# Tuning an antibody Fv against a plasmid stabilization system protein

The target is a plasmid stabilization system protein: MDRYTVNTPQTIFDQIKSIKNYIQDVLLSPDAALKTSQLLLEGIKSLQTFPERGFDADEKVGRQISKQYKTFGIVIANRKYLLFYNINTEDKIVNVTHLLPVKSDYAKLFL

The starting Fv, numbered sequentially along each chain: VH: QVQLVESGAEVKKPGSSVKVSCKASGGISSFDAVSWVRQAPGRGLEWMGRFNSLNDKTNYAQNFPGRVTITADKSTSTVYMELRSLTSDDTAVYYCARISIITSSTVWGQGTMVTVSS VL: AIRMTQSPSTLSASVGDRVTITCRASQTVFYSLAWYQQKPGKAPKLLIYDAKKLESGVPSRFSGSGSGTEFTLTISSLQPDDFATYYCQQNTIYYEATFGQGTRLEIK

The two are predicted to dock like this:
């Protein structure tokens, strides 16, 4: 059974904390804040199995995001966020690279 | 609701090792991290290492090169810290602390006194 | 390892004073910064998490500020119960964590 190690940069965890804090403090919705942060973390953890299920993120943004690896994407947290990652199949590692709102102009980040 | 219960105080000789346990009465979720922190008498807090339940990885402080091993038994909700090659400088209270990755909330054990003397 | 430097090491103050304790990180820790209070013989008590967030049950006279590399704990009007030792900690989940050396707050 292929179980991958999911490497998640600290910046991704910082983004999750920022999203949680915005929902909690600006939208005044603490239960939704906790639920959203849990769903984001569950989405990241889901990449431990079958990470190849993701869509082609390079095609979606219109350019090659990584010089070394193909970039995959999945939609997580009730279809509100995109998670971009690459896969090192040899070492069984998934490298999370981006957490992006679905309703954003995220393709411009790669110009 | 989460309580951390540490194993009892220990007296050890120099050169030996000690293994302290930390049981989480409310369990350890996939979104918890458990750290070990020590405090020598009259001294500050010293982080030793952490077990991260999200990816099952452990990180260690550089001040304990090769001397610390942290392990977890998720079926019993228990995390262990083993410190090897003890010297009198290792006399301290050893705390476990659980941090929720989701909420950033923290719960501390009451501490385990380890005394290293000849 | 990220080095955390607290200042001052010891602070003498009177009840009612406004007190400020500073914590500096050797590299950015974003918001992953906590403040703890510790009294003799007791485990540390969390005051502030995520740099600025007040833990439940902590009096509102405590506040945290800062991000990145420089952080401040402020007690707006010191009370008798506030004489203790205070520690900052960078607590990034993925990397090593470290504490500042502590600030002992004494009654003048």
């Amino acid at each position: 059974m292929d179980r991958y190690t999911v490497n998640t940069p600290q910046t991704i965890f910082d983004q999750i904390k920022s999203i949680k804090n915005y929902i909690q403090d600006v939208l005044l919705s603490p239960d939704a804040a906790l639920k959203t942060s849990q769903l984001l973390l569950e989405g990241i953890k889901s990449l431990q199995t079958f990470p190849e299920r993701g869509f082609d993120a390079d095609e979606k943004v219109g350019r090659q995001i990584s010089k070394q690896y193909k970039t995959f994407g999945i939609v997580i947290a009730n279809r509100k966020y995109l998670l971009f990652y690459n896969i090192n199949t040899e070492d069984k590692i998934v490298n999370v690279t981006h957490l992006l709102p679905v309703k954003s102009d995220y393709a411009k980040l790669f110009l | 609701q989460v309580q951390l219960v540490e194993s009892g105080a220990e007296v050890k000789k120099p050169g030996s090792s000690v293994k302290v346990s930390c049981k989480a009465s409310g369990g350890i979720s996939s979104f918890d991290a458990v750290s070990w922190v020590r405090q020598a008498p009259g001294r500050g807090l010293e982080w030793m290492g952490r077990f991260n339940s999200l990816n099952d990885k452990t990180n260690y402080a550089q001040n304990f090169p090769g001397r610390v091993t942290i392990t977890a038994d998720k079926s019993t909700s228990t995390v262990y810290m083993e410190l090897r090659s003890l010297t009198s400088d290792d006399t301290a209270v050893y705390y476990c602390a659980r941090i929720s990755i989701i909420t950033s909330s923290t719960v501390w054990g009451q501490g385990t006194m380890v005394t290293v003397s000849s | 390892a990220i080095r955390m430097t607290q200042s001052p090491s010891t602070l003498s103050a009177s009840v009612g004073d406004r007190v400020t304790i500073t914590c500096r990180a050797s590299q950015t820790v974003f918001y992953s910064l906590a403040w703890y209070q510790q009294k003799p013989g007791k485990a540390p008590k969390l005051l502030i998490y995520d740099a600025k967030k007040l833990e439940s049950g902590v009096p509102s006279r405590f506040s945290g500020s800062g991000s990145g590399t420089e952080f401040t704990l402020t007690i707006s009007s010191l009370q008798p119960d506030d004489f203790a030792t205070y520690y900052c900690q960078q607590n990034t989940i993925y990397y090593e964590a470290t504490f500042g050396q502590g600030t002992r707050l004494e009654i003048k």

All structures and outcomes here are computational predictions, not experimental measurements.

## Loops facing the target's N-terminal region

Round 1 tries light-chain Y94→W in CDR-L3, which is predicted to impair binding. The tyrosine rests against target T8 and F13 and makes a backbone hydrogen bond to target Q10. The variant has no reliable pose, so crowding by the larger indole is only a possible explanation. Tyrosine stays.

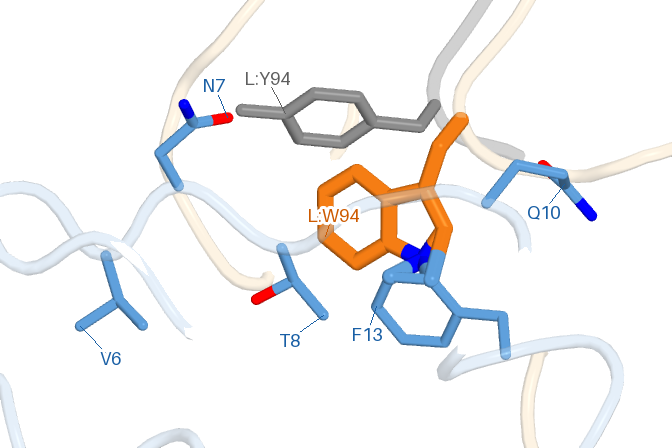
Light-chain Y94→W near target T8, Q10 and F13, with the old side chain gray, the new one orange and target residues blue. Only one of the repeated predictions is pictured each time, with dashes for its possible hydrogen bonds; the discussion ignores those that don't recur across predictions.

In round 2, light-chain T92→V comes out behind in the prediction and is dropped. This CDR-L3 threonine lies against target Q10. Valine has nearly the same shape without the hydroxyl, but the model cannot place the variant with confidence, and the cause remains unclear.

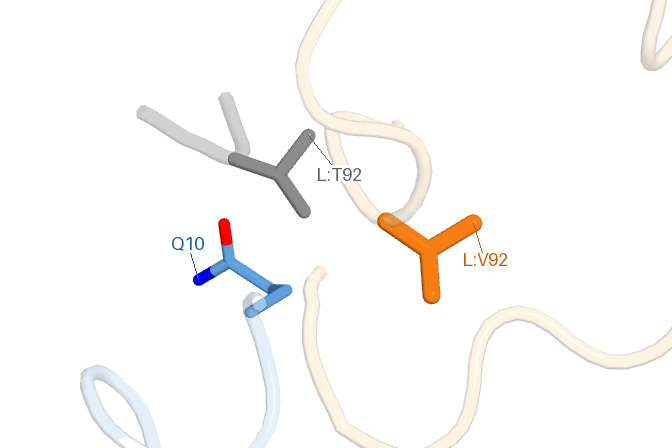
Light-chain T92→V beside target Q10, with the variant laid onto the earlier design's pose.

Round 3, light-chain F30→H in CDR-L1, is expected to give a weaker binder. Phenylalanine sits against target D14, and the smaller, more polar histidine may cover that surface less well. There is no dependable pose to check this against. The working design keeps phenylalanine.

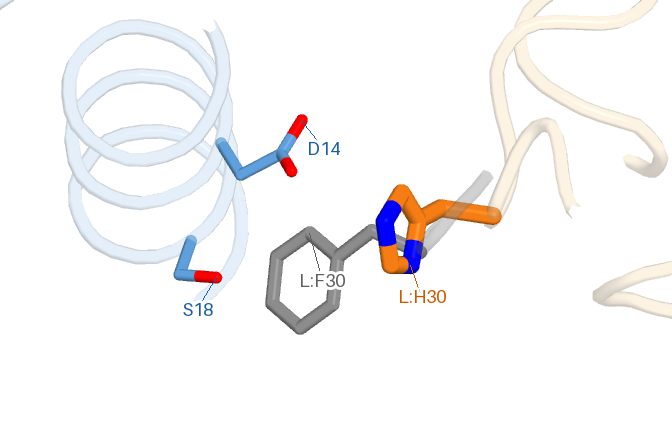
Light-chain F30→H with target D14 and S18.

Round 4 combines heavy-chain D56→W / light-chain S32→Y, and the predicted effect is strongly negative. The CDR-H2 aspartate forms a salt bridge with target R3, and the CDR-L1 serine hydrogen-bonds to target K17. Both small polar groups give way to bulky rings, but without a trustworthy pose or separate variants, neither mutation can be singled out. Both are discarded.

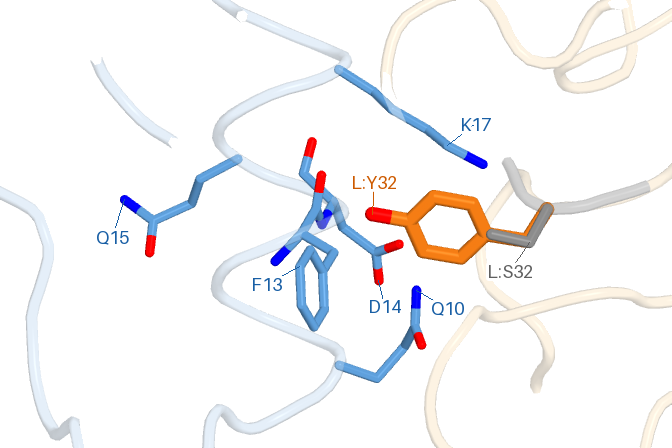
Light-chain S32→Y near target D14 and K17, with the variant laid onto the earlier design's pose.

## Around target Q10, F13 and D14

Round 5 brings heavy-chain L54→F in CDR-H2, which is predicted to improve binding. Leucine touches target F13 and K45. Phenylalanine keeps those neighbours, reaches target L41 and I44, and adds a backbone hydrogen bond to target K45. The broader side chain probably fills this largely hydrophobic patch more completely. It enters the working design.

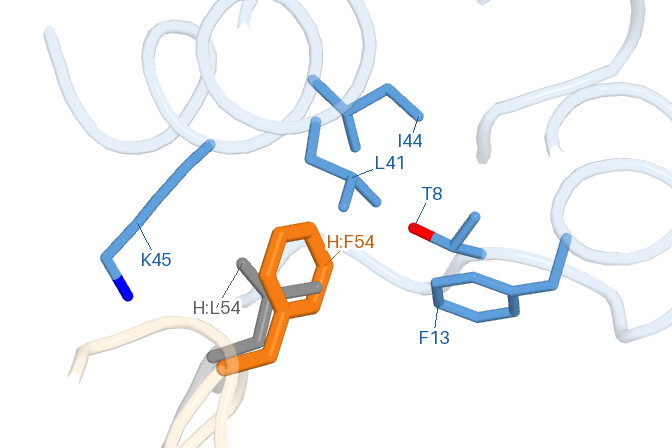
Heavy-chain L54→F among target F13, L41, I44 and K45.

With light-chain S32→N, round 6 comes out ahead in the prediction. In the working design, serine now only grazes target D14 and K17, whereas asparagine hydrogen-bonds to both. An amide reaches farther and can both donate and accept, which plausibly suits neighbouring acidic and basic residues. Asparagine is carried forward.

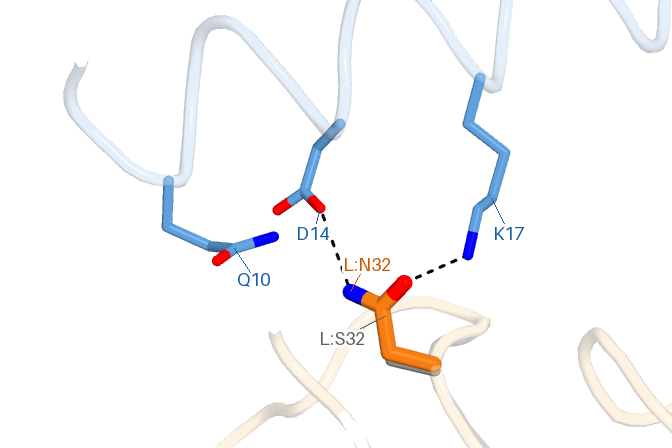
Light-chain S32→N with target Q10, D14 and K17.

Round 7 pairs light-chain I93→L / Y94→S, and the result is expected to be a stronger binder. Leucine preserves isoleucine's contact with target F13 and its backbone hydrogen bond to target Q10. Serine gives up tyrosine's contact with target T8, but keeps the backbone bond to Q10 and nestles against that glutamine, adding hydrogen bonds to its backbone and side chain. The richer polar network may explain the gain, though neither mutation is tested alone. Both are kept.

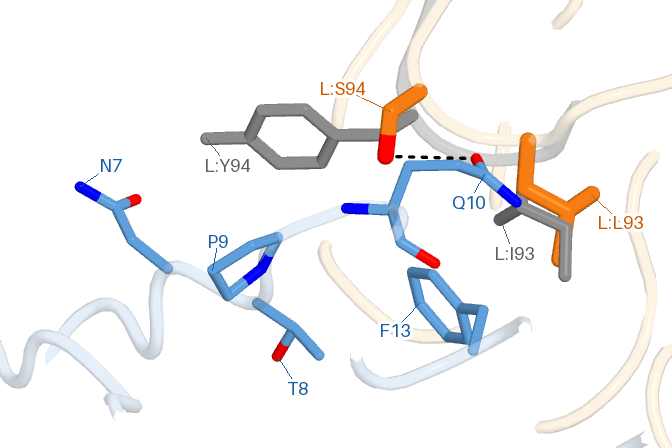
Light-chain I93→L / Y94→S near target T8, Q10 and F13.

## The edge of CDR-H2

In round 8, heavy-chain N55→L leaves predicted binding about the same. Asparagine just brushes target V6, while leucine settles against target F13. Heavy-chain S53 gains a backbone hydrogen bond to target K45, but heavy-chain K57 loses its bond to target N7. These changes may cancel, and the mutation is not adopted.

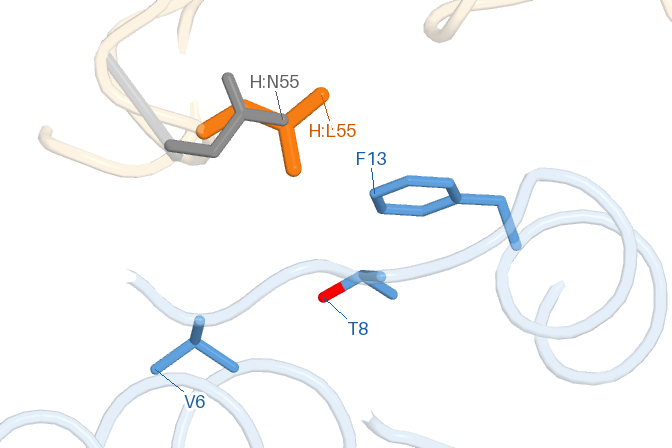
Heavy-chain N55→L with target V6, T8 and F13.

Round 9 tries heavy-chain N55→L / light-chain T92→G and comes out level in the prediction, so neither is kept. This time leucine leans on target V6. Glycine retains little of threonine's contact with target Q10, and heavy-chain S30 parts from target K45. Since glycine is tolerated, at least in this background, the missing hydroxyl alone is an unconvincing explanation for round 2.

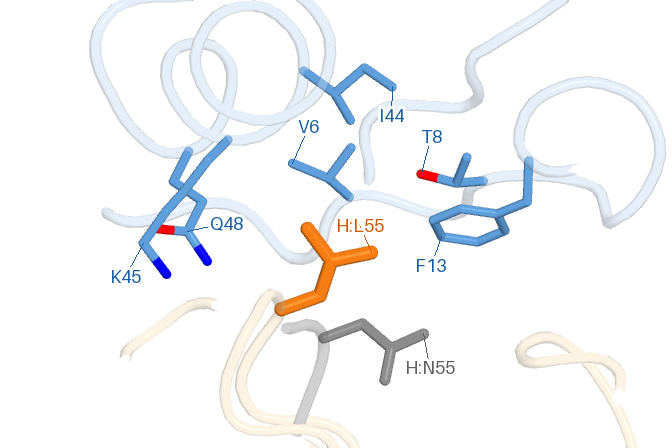
Heavy-chain N55→L near target V6, T8, F13 and K45.

For heavy-chain K57→T in round 10, the predicted effect is roughly neutral. Lysine hydrogen-bonds to target N7, and the shorter threonine finds no consistent partner. That bond apparently contributes little, perhaps because water can satisfy the same groups. The working design retains lysine.

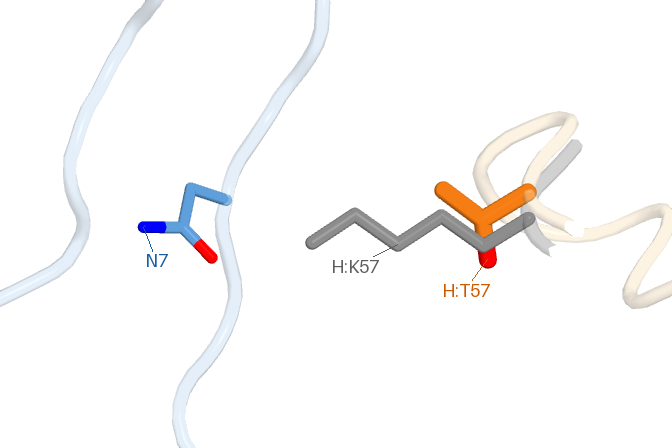
Heavy-chain K57→T beside target N7.

## Along the target's helices

Round 11, light-chain F30→L, is predicted to impair binding and is set aside. Phenylalanine now spans target D14 and K17, but leucine reaches only D14. Together with the histidine result, this suggests that neither hydrophobicity nor a ring is enough by itself. A broad, nonpolar face seems to suit the carbon portions of these charged side chains.

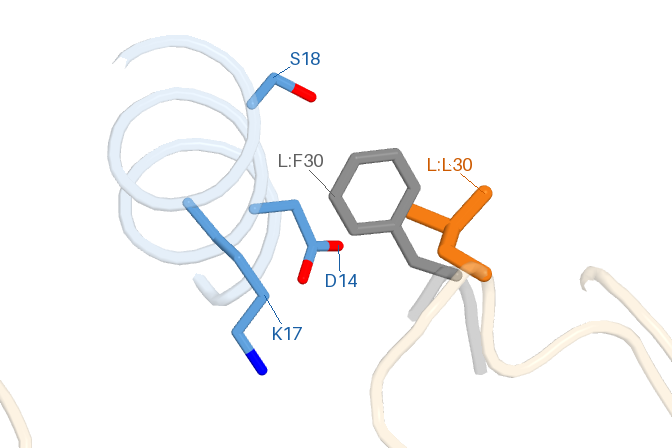
Light-chain F30→L with target D14, K17 and S18.

Round 12 changes CDR-H3 with heavy-chain I102→A / T103→V and falls behind in the prediction. Isoleucine lies against target Q38 and makes a backbone hydrogen bond to target K20, while threonine skims target K20 and L34. Afterwards, alanine makes a backbone bond to target S37 and valine takes over the one to K20. The lost packing against Q38 may be the cost, but the mutations cannot be separated. Neither is retained.

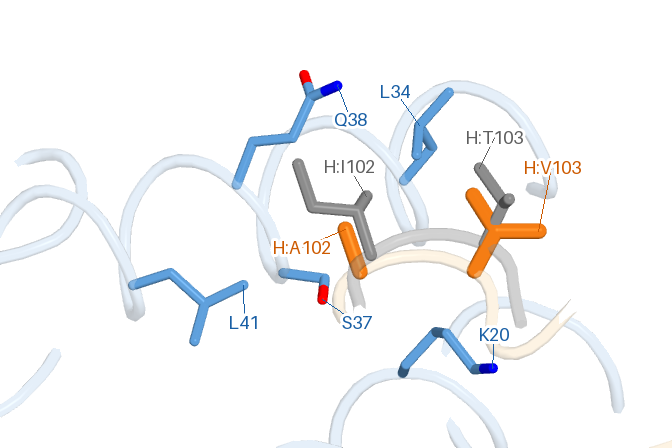
Heavy-chain I102→A / T103→V near target K20, L34, S37 and Q38.

In round 13, heavy-chain I101→L / light-chain Y31→F is expected to make a weaker binder. The heavy-chain side chain moves from target L41 to F13, and the light-chain ring trades a marginal contact with target K17 for packing against target N21. The whole pose shifts, bringing heavy-chain N52 to target Q10 and F13. Meanwhile, heavy-chain I102 loses its bond to target K20, and light-chain F30 and N32 let go of target D14. The new contacts apparently fail to compensate, and the pair is dropped.

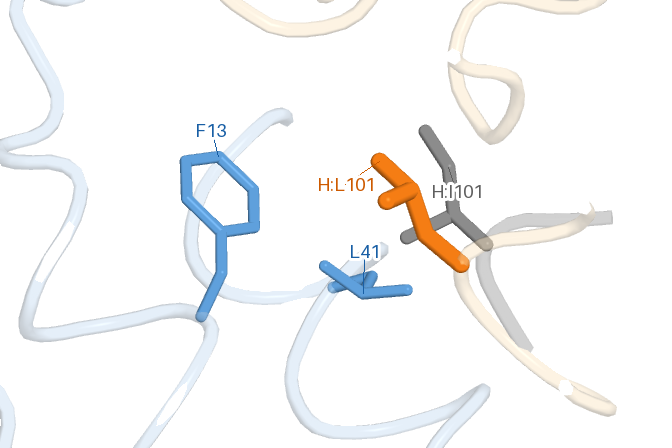
Heavy-chain I101→L with target F13 and L41.

Heavy-chain F54→Y, in round 14, makes no clear difference to predicted binding. The ring still meets target F13, L41 and K45, losing I44 but gaining a hydrogen bond to the backbone of L41. Elsewhere, heavy-chain S30 leaves target K45 and light-chain S94 loses its bond to the backbone of target Q10. Either aromatic seems to fit, and phenylalanine stays.

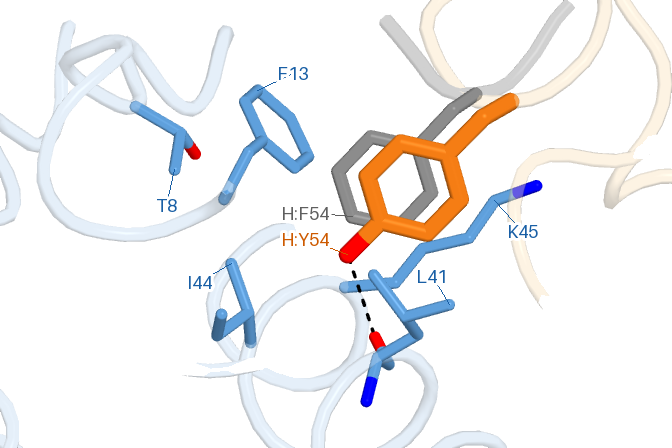
Heavy-chain F54→Y among target F13, L41, I44 and K45.

Round 15 introduces heavy-chain I101→W / light-chain F30→T, which comes out far behind in the prediction. Tryptophan keeps target L41 and adds F13, but threonine hardly reaches target D14 and loses K17. Despite some new packing by neighbouring residues, heavy-chain S30 and F31 lose target K45 and E42, respectively, and heavy-chain F54 loses its backbone bond to K45. Removing the light-chain ring probably hurts, as before, and the indole's bulk may add to the damage. Both mutations are rejected.

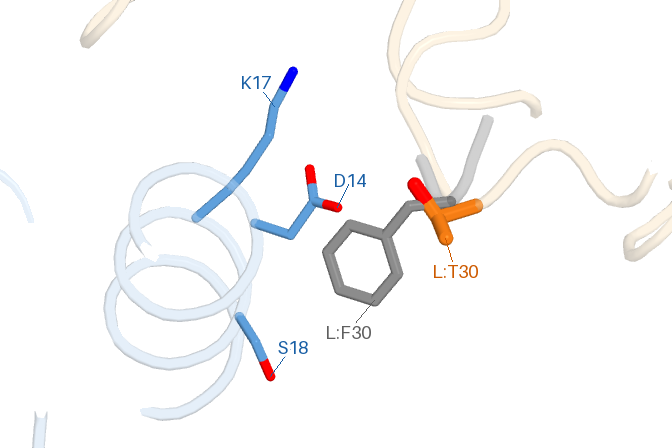
Light-chain F30→T with target D14, K17 and S18.

In round 16, heavy-chain F31→N in CDR-H1 has a negative predicted effect. Phenylalanine covers target L41 and E42, whereas asparagine touches only L41. The Fv repositions, gaining CDR-H2 contacts with target T8, Q10 and F13 while losing some with target K45, and heavy-chain I101 comes away from L41. A large ring may help seat the heavy chain on this helix. The working design is unchanged.

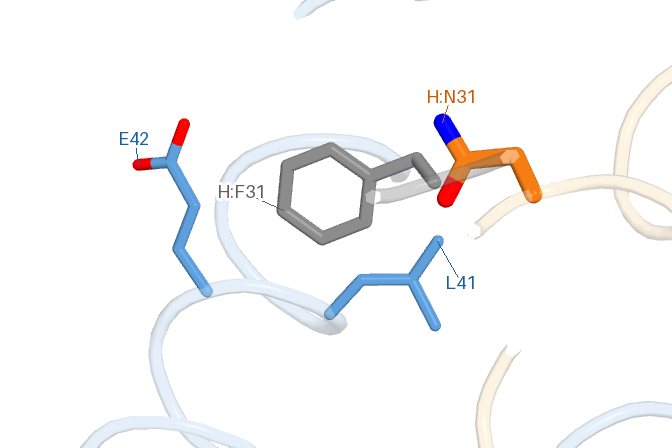
Heavy-chain F31→N beside target L41 and E42.

Round 17 combines heavy-chain F31→Y / light-chain K53→N and is predicted to improve binding. Tyrosine preserves the contacts with target L41 and E42 and extends to K45. In CDR-L2, asparagine hydrogen-bonds to target Q24, while light-chain K52 takes over the old lysine's salt bridge with target D25. Either mutation, or both, could account for the gain, and both are kept.

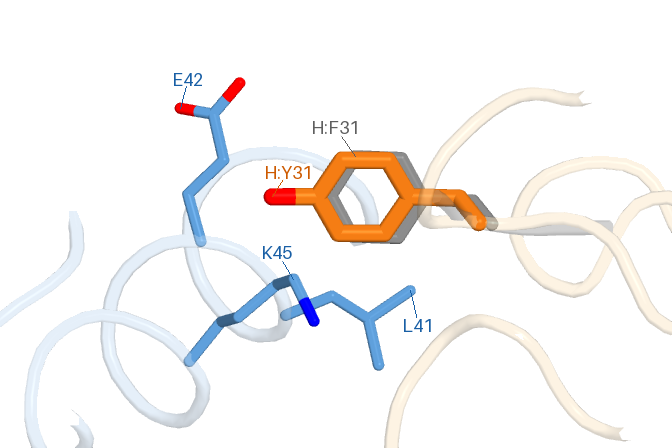
Heavy-chain F31→Y with target L41, E42 and K45.

## The whole interface

The best design carries heavy-chain F31→Y / L54→F and light-chain S32→N / K53→N / I93→L / Y94→S. It comes out far ahead of the start in the prediction, with a confidently modelled interface.

Its sequence: VH: QVQLVESGAEVKKPGSSVKVSCKASGGISSYDAVSWVRQAPGRGLEWMGRFNSFNDKTNYAQNFPGRVTITADKSTSTVYMELRSLTSDDTAVYYCARISIITSSTVWGQGTMVTVSS VL: AIRMTQSPSTLSASVGDRVTITCRASQTVFYNLAWYQQKPGKAPKLLIYDAKNLESGVPSRFSGSGSGTEFTLTISSLQPDDFATYYCQQNTLSYEATFGQGTRLEIK

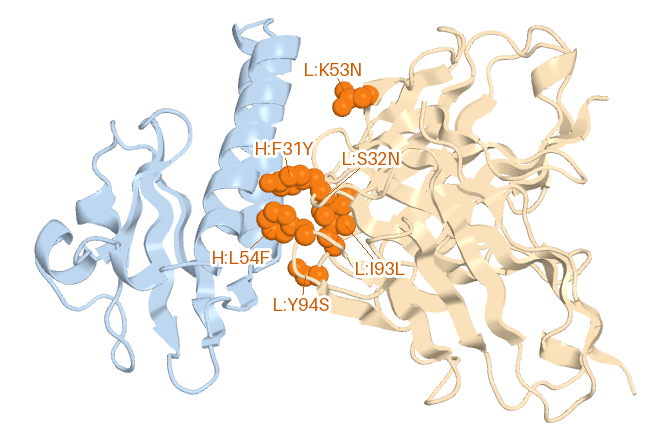
The final complex, with the target pale blue, the binder pale orange and side chains that differ from the start as orange spheres.

On the heavy chain, the predictions favor aromatic and aliphatic coverage of the target's F13, L41, I44 and K45 patch. Heavy-chain position 54 suits phenylalanine or tyrosine, and position 31 also prefers an aromatic. Heavy-chain I101, I102 and T103 cover target L41, Q38 and L34 and seem worth preserving, although they are only varied in paired mutations.

On the light chain, the predictions favor phenylalanine at position 30 and asparagine at 32, both facing target D14 and K17. Light-chain L93 and S94 work as a pair around target Q10 and F13. Light-chain D50 and K52 complement the charges of target K17 and D25, while light-chain N53 offers an amide to target Q24.

The predictions argue against shrinking light-chain F30 or the ring at heavy-chain position 31, and against valine at light-chain 92. Every variant that introduces tryptophan also falls behind, and the mutations tried at heavy-chain 55 and 57 offer no clear gain. Above all, the predictions favor adding contacts while the existing pose holds, with both chains still seated on the target's helices.